Binder design against an Actinomycetes polymerase nucleotidyl transferase domain-containing protein

Target sequence: MGRRLRRHRRTVLELAAQRGARNVRVFGSVARGEDTADSDIDLLMDLDDNVGLVALAGLKRELAELLGVDVDVVPASTLKRAIRDQVLAEAISL

Starting minibinder: MSEEERETRDVVLWVLRLAKRFGLNVERTLRRLAERGGEEELFRRALRHYRRHYKKEDEAANQ

The two are predicted to dock like this:
């Protein structure tokens, strides 16, 4: 999975930016090197102002179509501090 | 199923996954994200959909 994500890095960042998401980072199994070909992709991101449910659900759908696996889109602001710190400790910038 | 209904279901399923994974309250998370986007009607549909289809199971899993 990590190889596929790197291959599409530019497009992932462009799709995110079009939906108002920035500072995209990968975490979870891909970041830990524990992923398989069927692993979900976990992306942490920051949101521009006025970005809500429609934009994020649309981004999730577009990324899953691009990458051929489920994508978990996680806005950093939704995480409680302790969990956010844990995720950030393993997260890798795209 | 209408496109509107599909969108509502997809939003609810996505937020439900976030909430289960990260210990968030589903209704509060829907509200906060909908407020950011000015999406009051979608919030009301998503809340109804969650309460109708998932709330009992979600609350049982958290006990």
């Amino acid at each position: 999975m990590g190889r596929r994500l790197r291959r599409h890095r530019r497009t992932v960042l462009e799709l995110a930016a079009q939906r108002g998401a920035r500072n995209v980072r990968v975490f979870g199994s891909v970041a830990r090197g524990e992923d398989t070909a069927d692993s979900d992709i976990d992306l942490l991101m920051d949101l521009d102002d006025n970005v809500g449910l429609v934009a994020l659900a649309g981004l999730k759908r577009e990324l899953a179509e691009l990458l051929g696996v489920d994508v978990d889109v996680v806005p950093a602001s939704t995480l409680k501090r302790a969990i956010r710190d844990q995720v950030l400790a393993e997260a890798i910038s795209l | 199923m209408s496109e509107e209904e599909r969108e509502t279901r997809d939003v609810v399923l996505w937020v439900l996954r976030l909430a289960k994974r990260f210990g968030l309250n589903v209704e509060r998370t829907l509200r906060r994200l909908a407020e950011r986007g000015g999406e009051e009607e979608l919030f009301r549909r998503a809340l109804r959909h969650y309460r109708r289809h998932y709330k009992k199971e979600d609350e049982a899993a958290n006990q």

All structures and binding effects here are computed, and only experiments could confirm them.

The starting design is the first template. Its R36 lies against target L47 and hydrogen-bonds to the backbone of L47, D48 and V51. Does R to I at position 36 improve recognition of the target? No, predicted recognition worsens. Isoleucine rests on target N50 instead, and its inability to donate side-chain hydrogen bonds probably explains the loss.

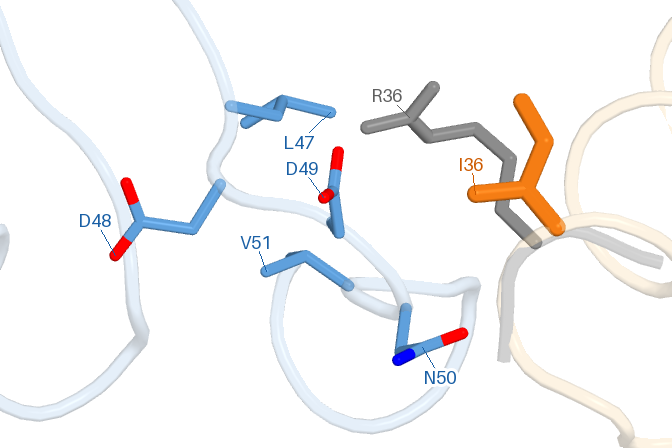
R to I at position 36, with the old side chain gray, the new one orange, and target L47, D48, N50 and V51 blue. Each close-up shows one of several predicted models, with close polar atoms joined by dashes; the text counts only contacts that most of the models share.

Binder F22 nestles among target F27, V74, L79 and I83. Which binds more strongly, the template or a candidate with F to L at position 22? The template is predicted to. Leucine keeps L79 and I83 but loses F27 and V74, suggesting that it takes the larger ring to span this hydrophobic patch.

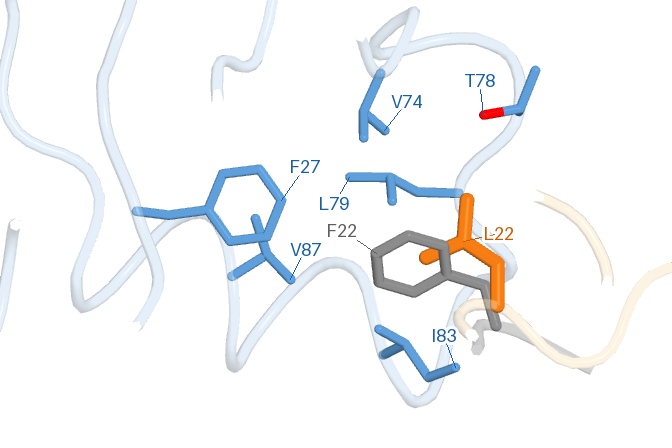
F to L at position 22, among target F27, V74, L79 and I83.

Binder V15 grazes target L53, and binder A34 sits against it. Would V to G at position 15 with A to Y at position 34 hurt binding? Yes, it is predicted to hurt greatly. No reliable bound arrangement emerges. Glycine may destabilize the first helix, or tyrosine may crowd L53.

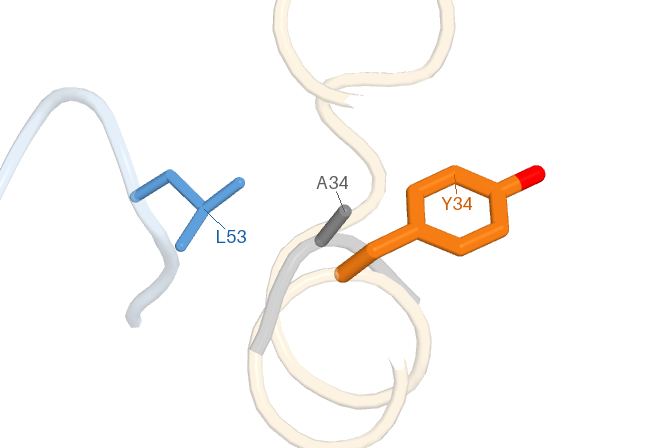
A to Y at position 34, beside target L53.

Binder D10 has no lasting contact with the target. Does D to E at position 10 improve recognition? No, computed recognition is about the same, and the template stays. The longer glutamate forms a salt bridge with target R61, but such pairs often add little when water competes for them.

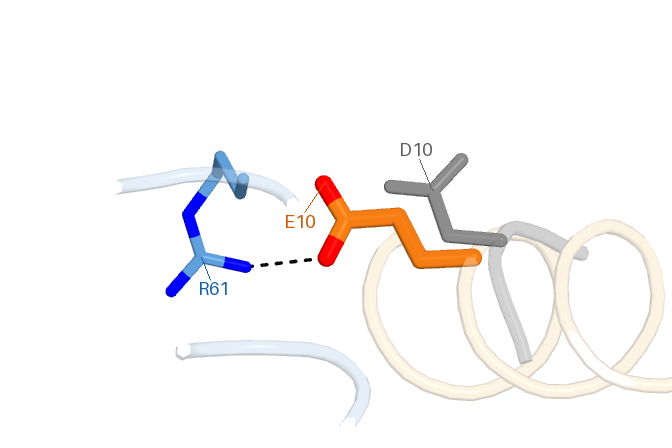
D to E at position 10, beside target R61.

Binder G37 skims target N50, V51 and G52, while binder E39 lies along target G52, L53 and V54, hydrogen-bonding to the backbone of L53 and V54. Which binds more strongly, the template or G to N at position 37 with E to M at position 39? The template, by a wide predicted margin. The candidate cannot be placed with confidence, perhaps because methionine forfeits those bonds or asparagine lacks room.

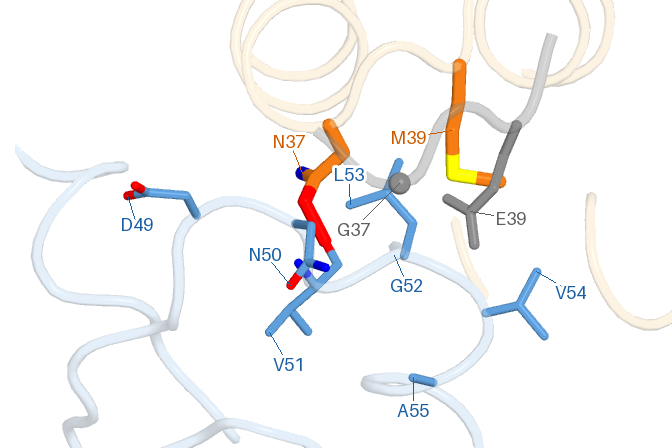
G to N at position 37 and E to M at position 39, along target D49 to A55.

Would R to L at position 36, replacing the arginine bonded to the backbone of target L47, D48 and V51, hurt binding? Yes, it is expected to. Leucine only brushes target N50 and V51. Like isoleucine, it seems a poor partner for backbone carbonyls.

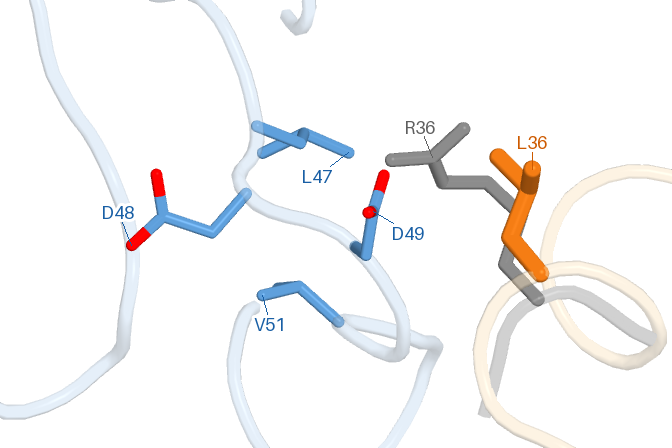
R to L at position 36, near target L47, D48 and V51.

Binder E7 lightly touches target V54, as binder G37 does target N50, V51 and G52. Does E to I at position 7 with G to F at position 37 improve recognition? No, predicted recognition worsens sharply. I7 finds no stable partner, and F37 presses on target L47, G52 and L53. The binder shifts, and its R21 loses a salt bridge to target D72. The ring may be wedging the proteins apart, though neither substitution is isolated.

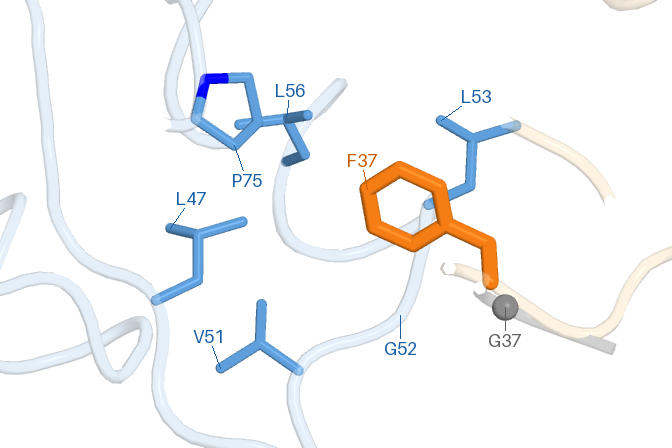
G to F at position 37 near target L47, G52 and L53, with the old binder laid onto the new pose.

Binder R21 forms salt bridges with target D42 and D72, and binder E39 holds the backbone of target L53 and V54. Which binds more strongly, the template or R to H at position 21 with E to I at position 39? The template is predicted to be far stronger. The candidate has no convincing docked position, plausibly because histidine is short and mostly uncharged, and isoleucine's side chain cannot hydrogen-bond.

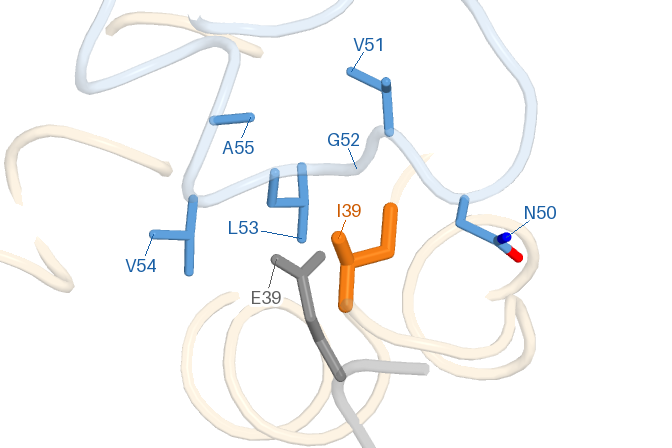
E to I at position 39 near target G52, L53 and V54, laid onto the earlier design's pose.

Binder E7 grazes target V54, and binder D10 has no steady partner. Would E to L at position 7 with D to E at position 10 hurt binding? No, it is actually predicted to help, and both substitutions enter the template. L7 brushes target V54 and A57, while E10 pairs with target R61. Since E10 alone makes little difference, the gain probably needs leucine, which suits those nonpolar neighbors better than a charge does.

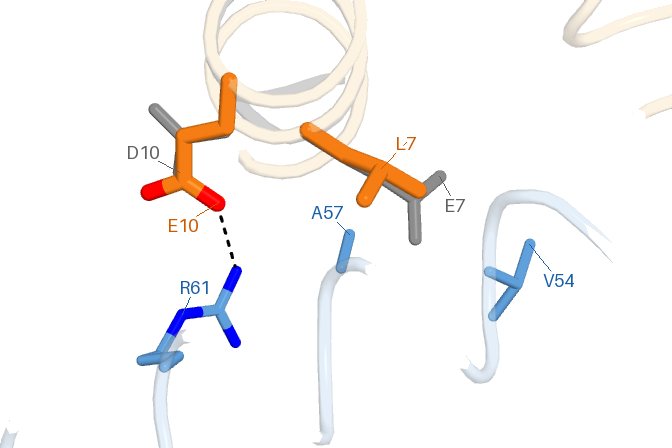
E to L at position 7 and D to E at position 10, facing target V54, A57 and R61.

Does E to A at position 39, trimming the side chain that engages target G52, L53 and V54, improve recognition? No, modelled recognition is far worse. Alanine scarcely reaches V54, and the hydrogen bonds vanish. Glutamate probably caps the target helix that starts at L53, where free backbone NH groups welcome a negative charge.

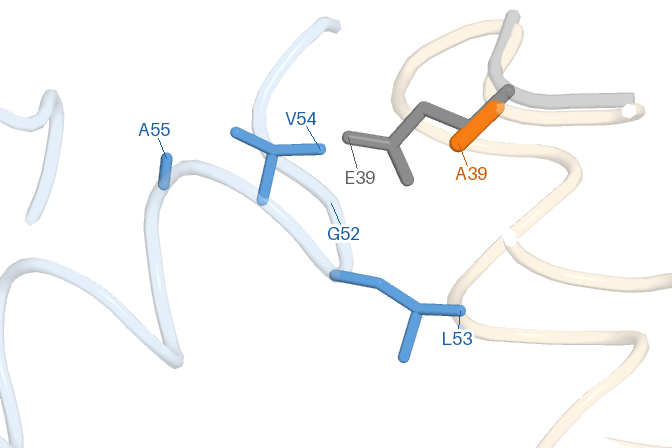
E to A at position 39, beside target G52 to A55.

Binder W14 rests on target L56, K60 and P75 and hydrogen-bonds to the V73 backbone, while binder E39 holds the backbone of target L53 and V54. Which binds more strongly, the template or W to Y at position 14 with E to P at position 39? The prediction favors the template. Tyrosine keeps the V73 bond, whereas proline merely grazes V54, making the lost cap the likelier cause.

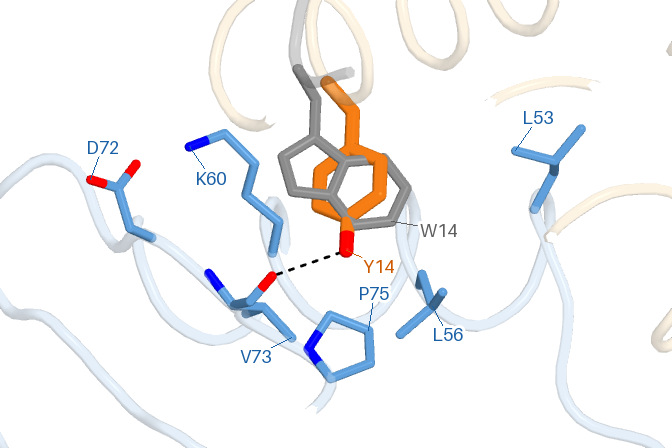
W to Y at position 14, near target L56, K60, V73 and P75.

Binder G37 skims target N50, V51 and G52. Would G to I at position 37 hurt binding? Yes, the predicted loss is large. Isoleucine meets those residues more fully, but binder R36 no longer rests on target L47. As with phenylalanine, bulk here probably obstructs a close approach.

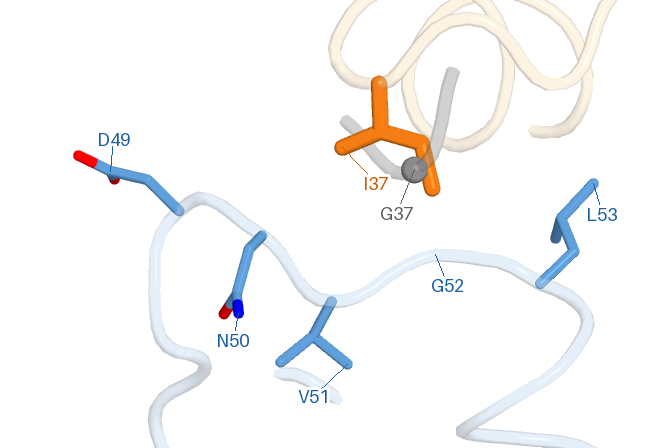
G to I at position 37, against target N50, V51 and G52.

Binder E10 pairs with target R61, and binder W14 engages target L56, K60, V73 and P75. Does E to R at position 10 with W to M at position 14 improve recognition? No, predicted recognition falls steeply, leaving no dependable model of the complex. Arginine may repel R61, and methionine lacks both the ring and the hydrogen-bond donor; either could be responsible.

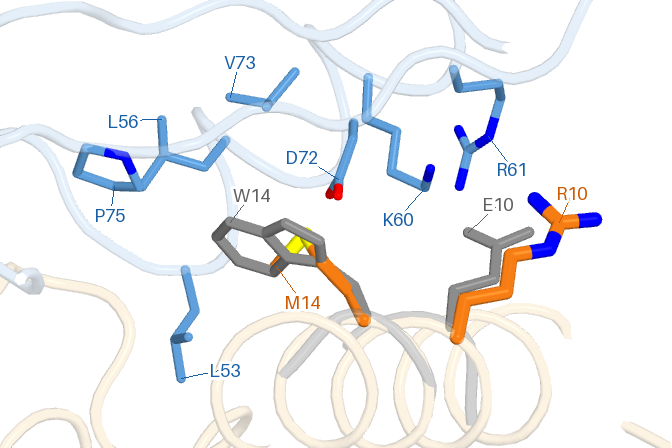
E to R at position 10 and W to M at position 14 near target K60, R61 and V73, laid onto the earlier design's pose.

Binder L24 leans on target T78, and binder E39 bonds to target L53 and V54. Which binds more strongly, the template or L to N at position 24 with E to V at position 39? The template is expected to, by far. The candidate's placement is uncertain. Losing the cap could suffice, so asparagine's role is unknown.

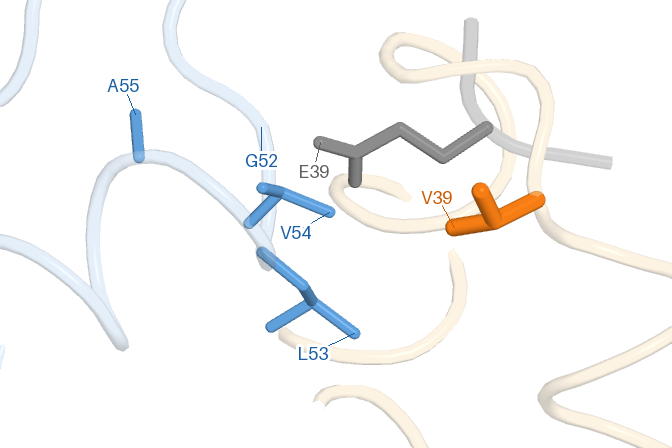
E to V at position 39, beside target G52 to A55.

Binder V11 sits against target L53. Would V to W at position 11 hurt binding? Yes, it is predicted to hurt badly. Tryptophan meets target A57 instead, and binder L30 also loses L53. The large ring apparently disrupts the snug pocket around that leucine.

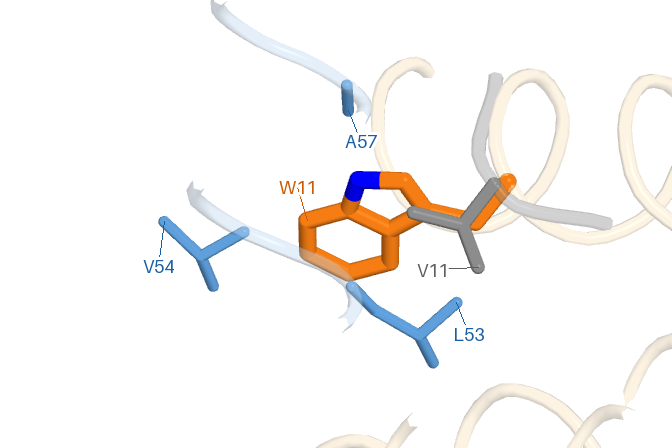
V to W at position 11, near target L53, V54 and A57.

Binder A34 also lies against target L53. Does A to E at position 34 improve recognition? No, computed recognition is much worse. Glutamate hardly touches L53, and binder L30 loses it again. A longer, charged side chain probably fits poorly in this nonpolar space.

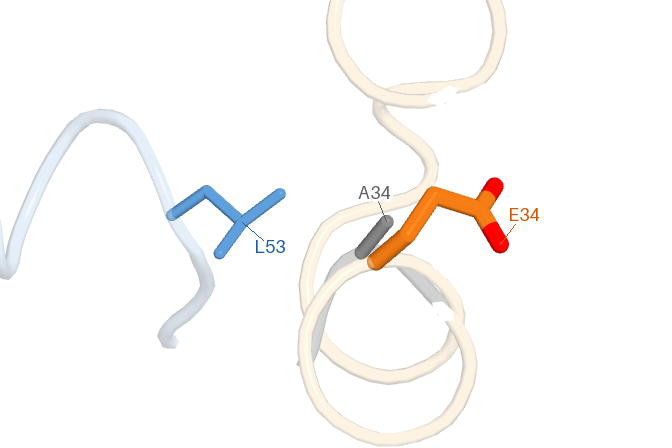
A to E at position 34, beside target L53.

Binder W14 covers target L56, K60 and P75 and bonds to the V73 backbone. Which binds more strongly, the template or W to Y at position 14 alone? The candidate is predicted to be stronger and becomes the template. Tyrosine retains L56, K60 and the hydrogen bond, trading P75 for packing against target A57 and V73. Its smaller ring may seat the helix better, since binder L7 and E10 also pack more closely. This points to proline as the liability in the earlier pairing.

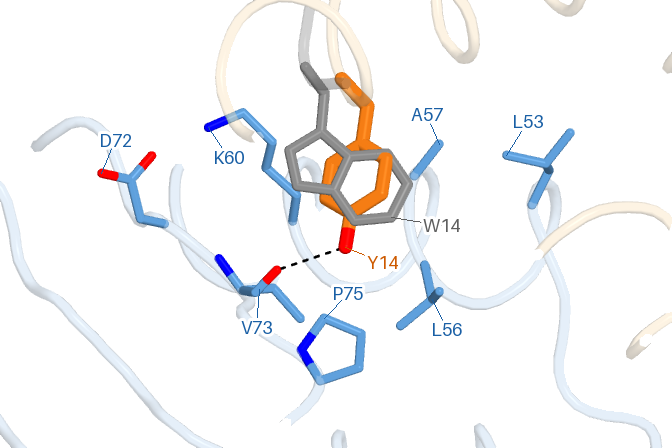
W to Y at position 14, among target L56, A57, K60 and V73.

Binder E10 now rests on target A57 as well as pairing with R61, and binder E39 still bonds to target L53 and V54. Would E to Q at position 10 with E to M at position 39 hurt binding? Yes, a large loss is expected. Glutamine only brushes A57 and R61, and methionine makes no lasting contact. Earlier candidates implicate the missing cap, though the lost salt bridge may contribute.

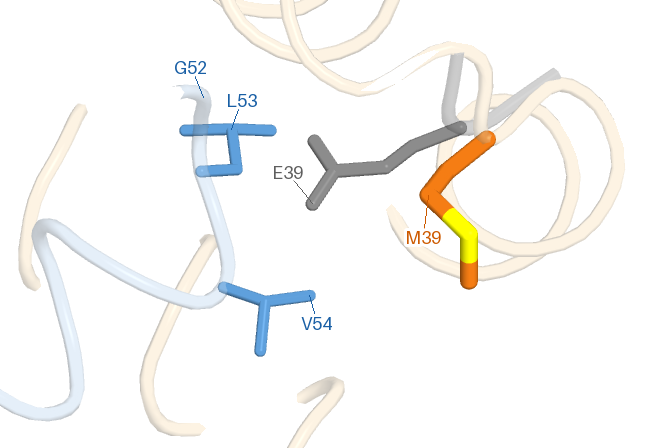
E to M at position 39, near target G52, L53 and V54.

Neither K20 nor R28 of the binder touches the target consistently. Does K to R at position 20 with R to E at position 28 improve recognition? No, predicted recognition is essentially unaffected, and the template stays. The new side chains do not engage the target either, which likely explains the tolerance.

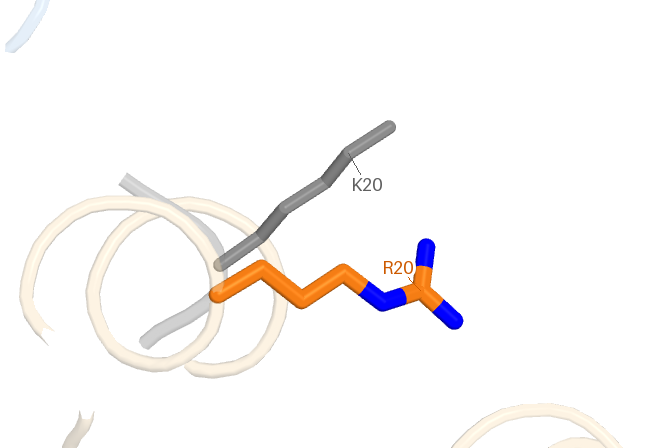
K to R at position 20, with no target residue close enough to draw.

The best design carries E to L at position 7, D to E at position 10 and W to Y at position 14. It is predicted to bind far better than the starting design, with a confidently modelled interface.

Final sequence: MSEEERLTREVVLYVLRLAKRFGLNVERTLRRLAERGGEEELFRRALRHYRRHYKKEDEAANQ

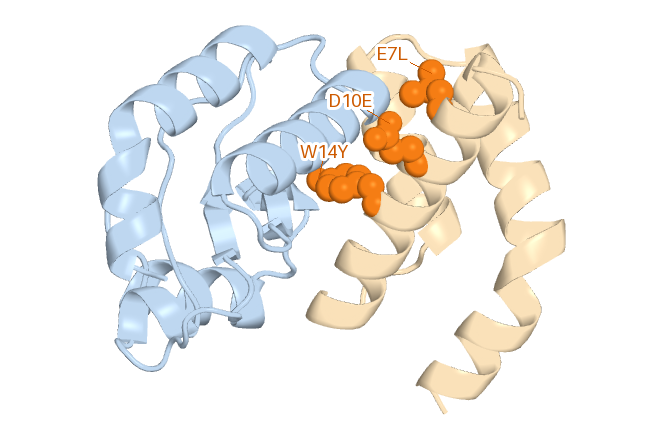
The final complex, with the target pale blue, the binder pale orange and the changed side chains as orange spheres.

The predictions favor a binder that surrounds target L53 with nonpolar V11, L30, L33, A34 and L42, and grips the nearby backbone with a hydrogen-bond donor, R36, and an acidic acceptor, E39. They prefer tyrosine at binder position 14, for both packing and hydrogen bonding, and phenylalanine at 22 to span the hydrophobic patch. Binder L7 and E10 together extend the interface toward target V54, A57 and R61. Binder R17 and R21 complement the acidic patch of target D40, D42 and D72, although neither arginine is tested alone.

The predictions disfavor removing E39, putting nonpolar residues at 36, shrinking F22, adding bulk at 11 or 37, and placing an acid at 34. At position 37, the room left by glycine appears to be worth more than extra contact.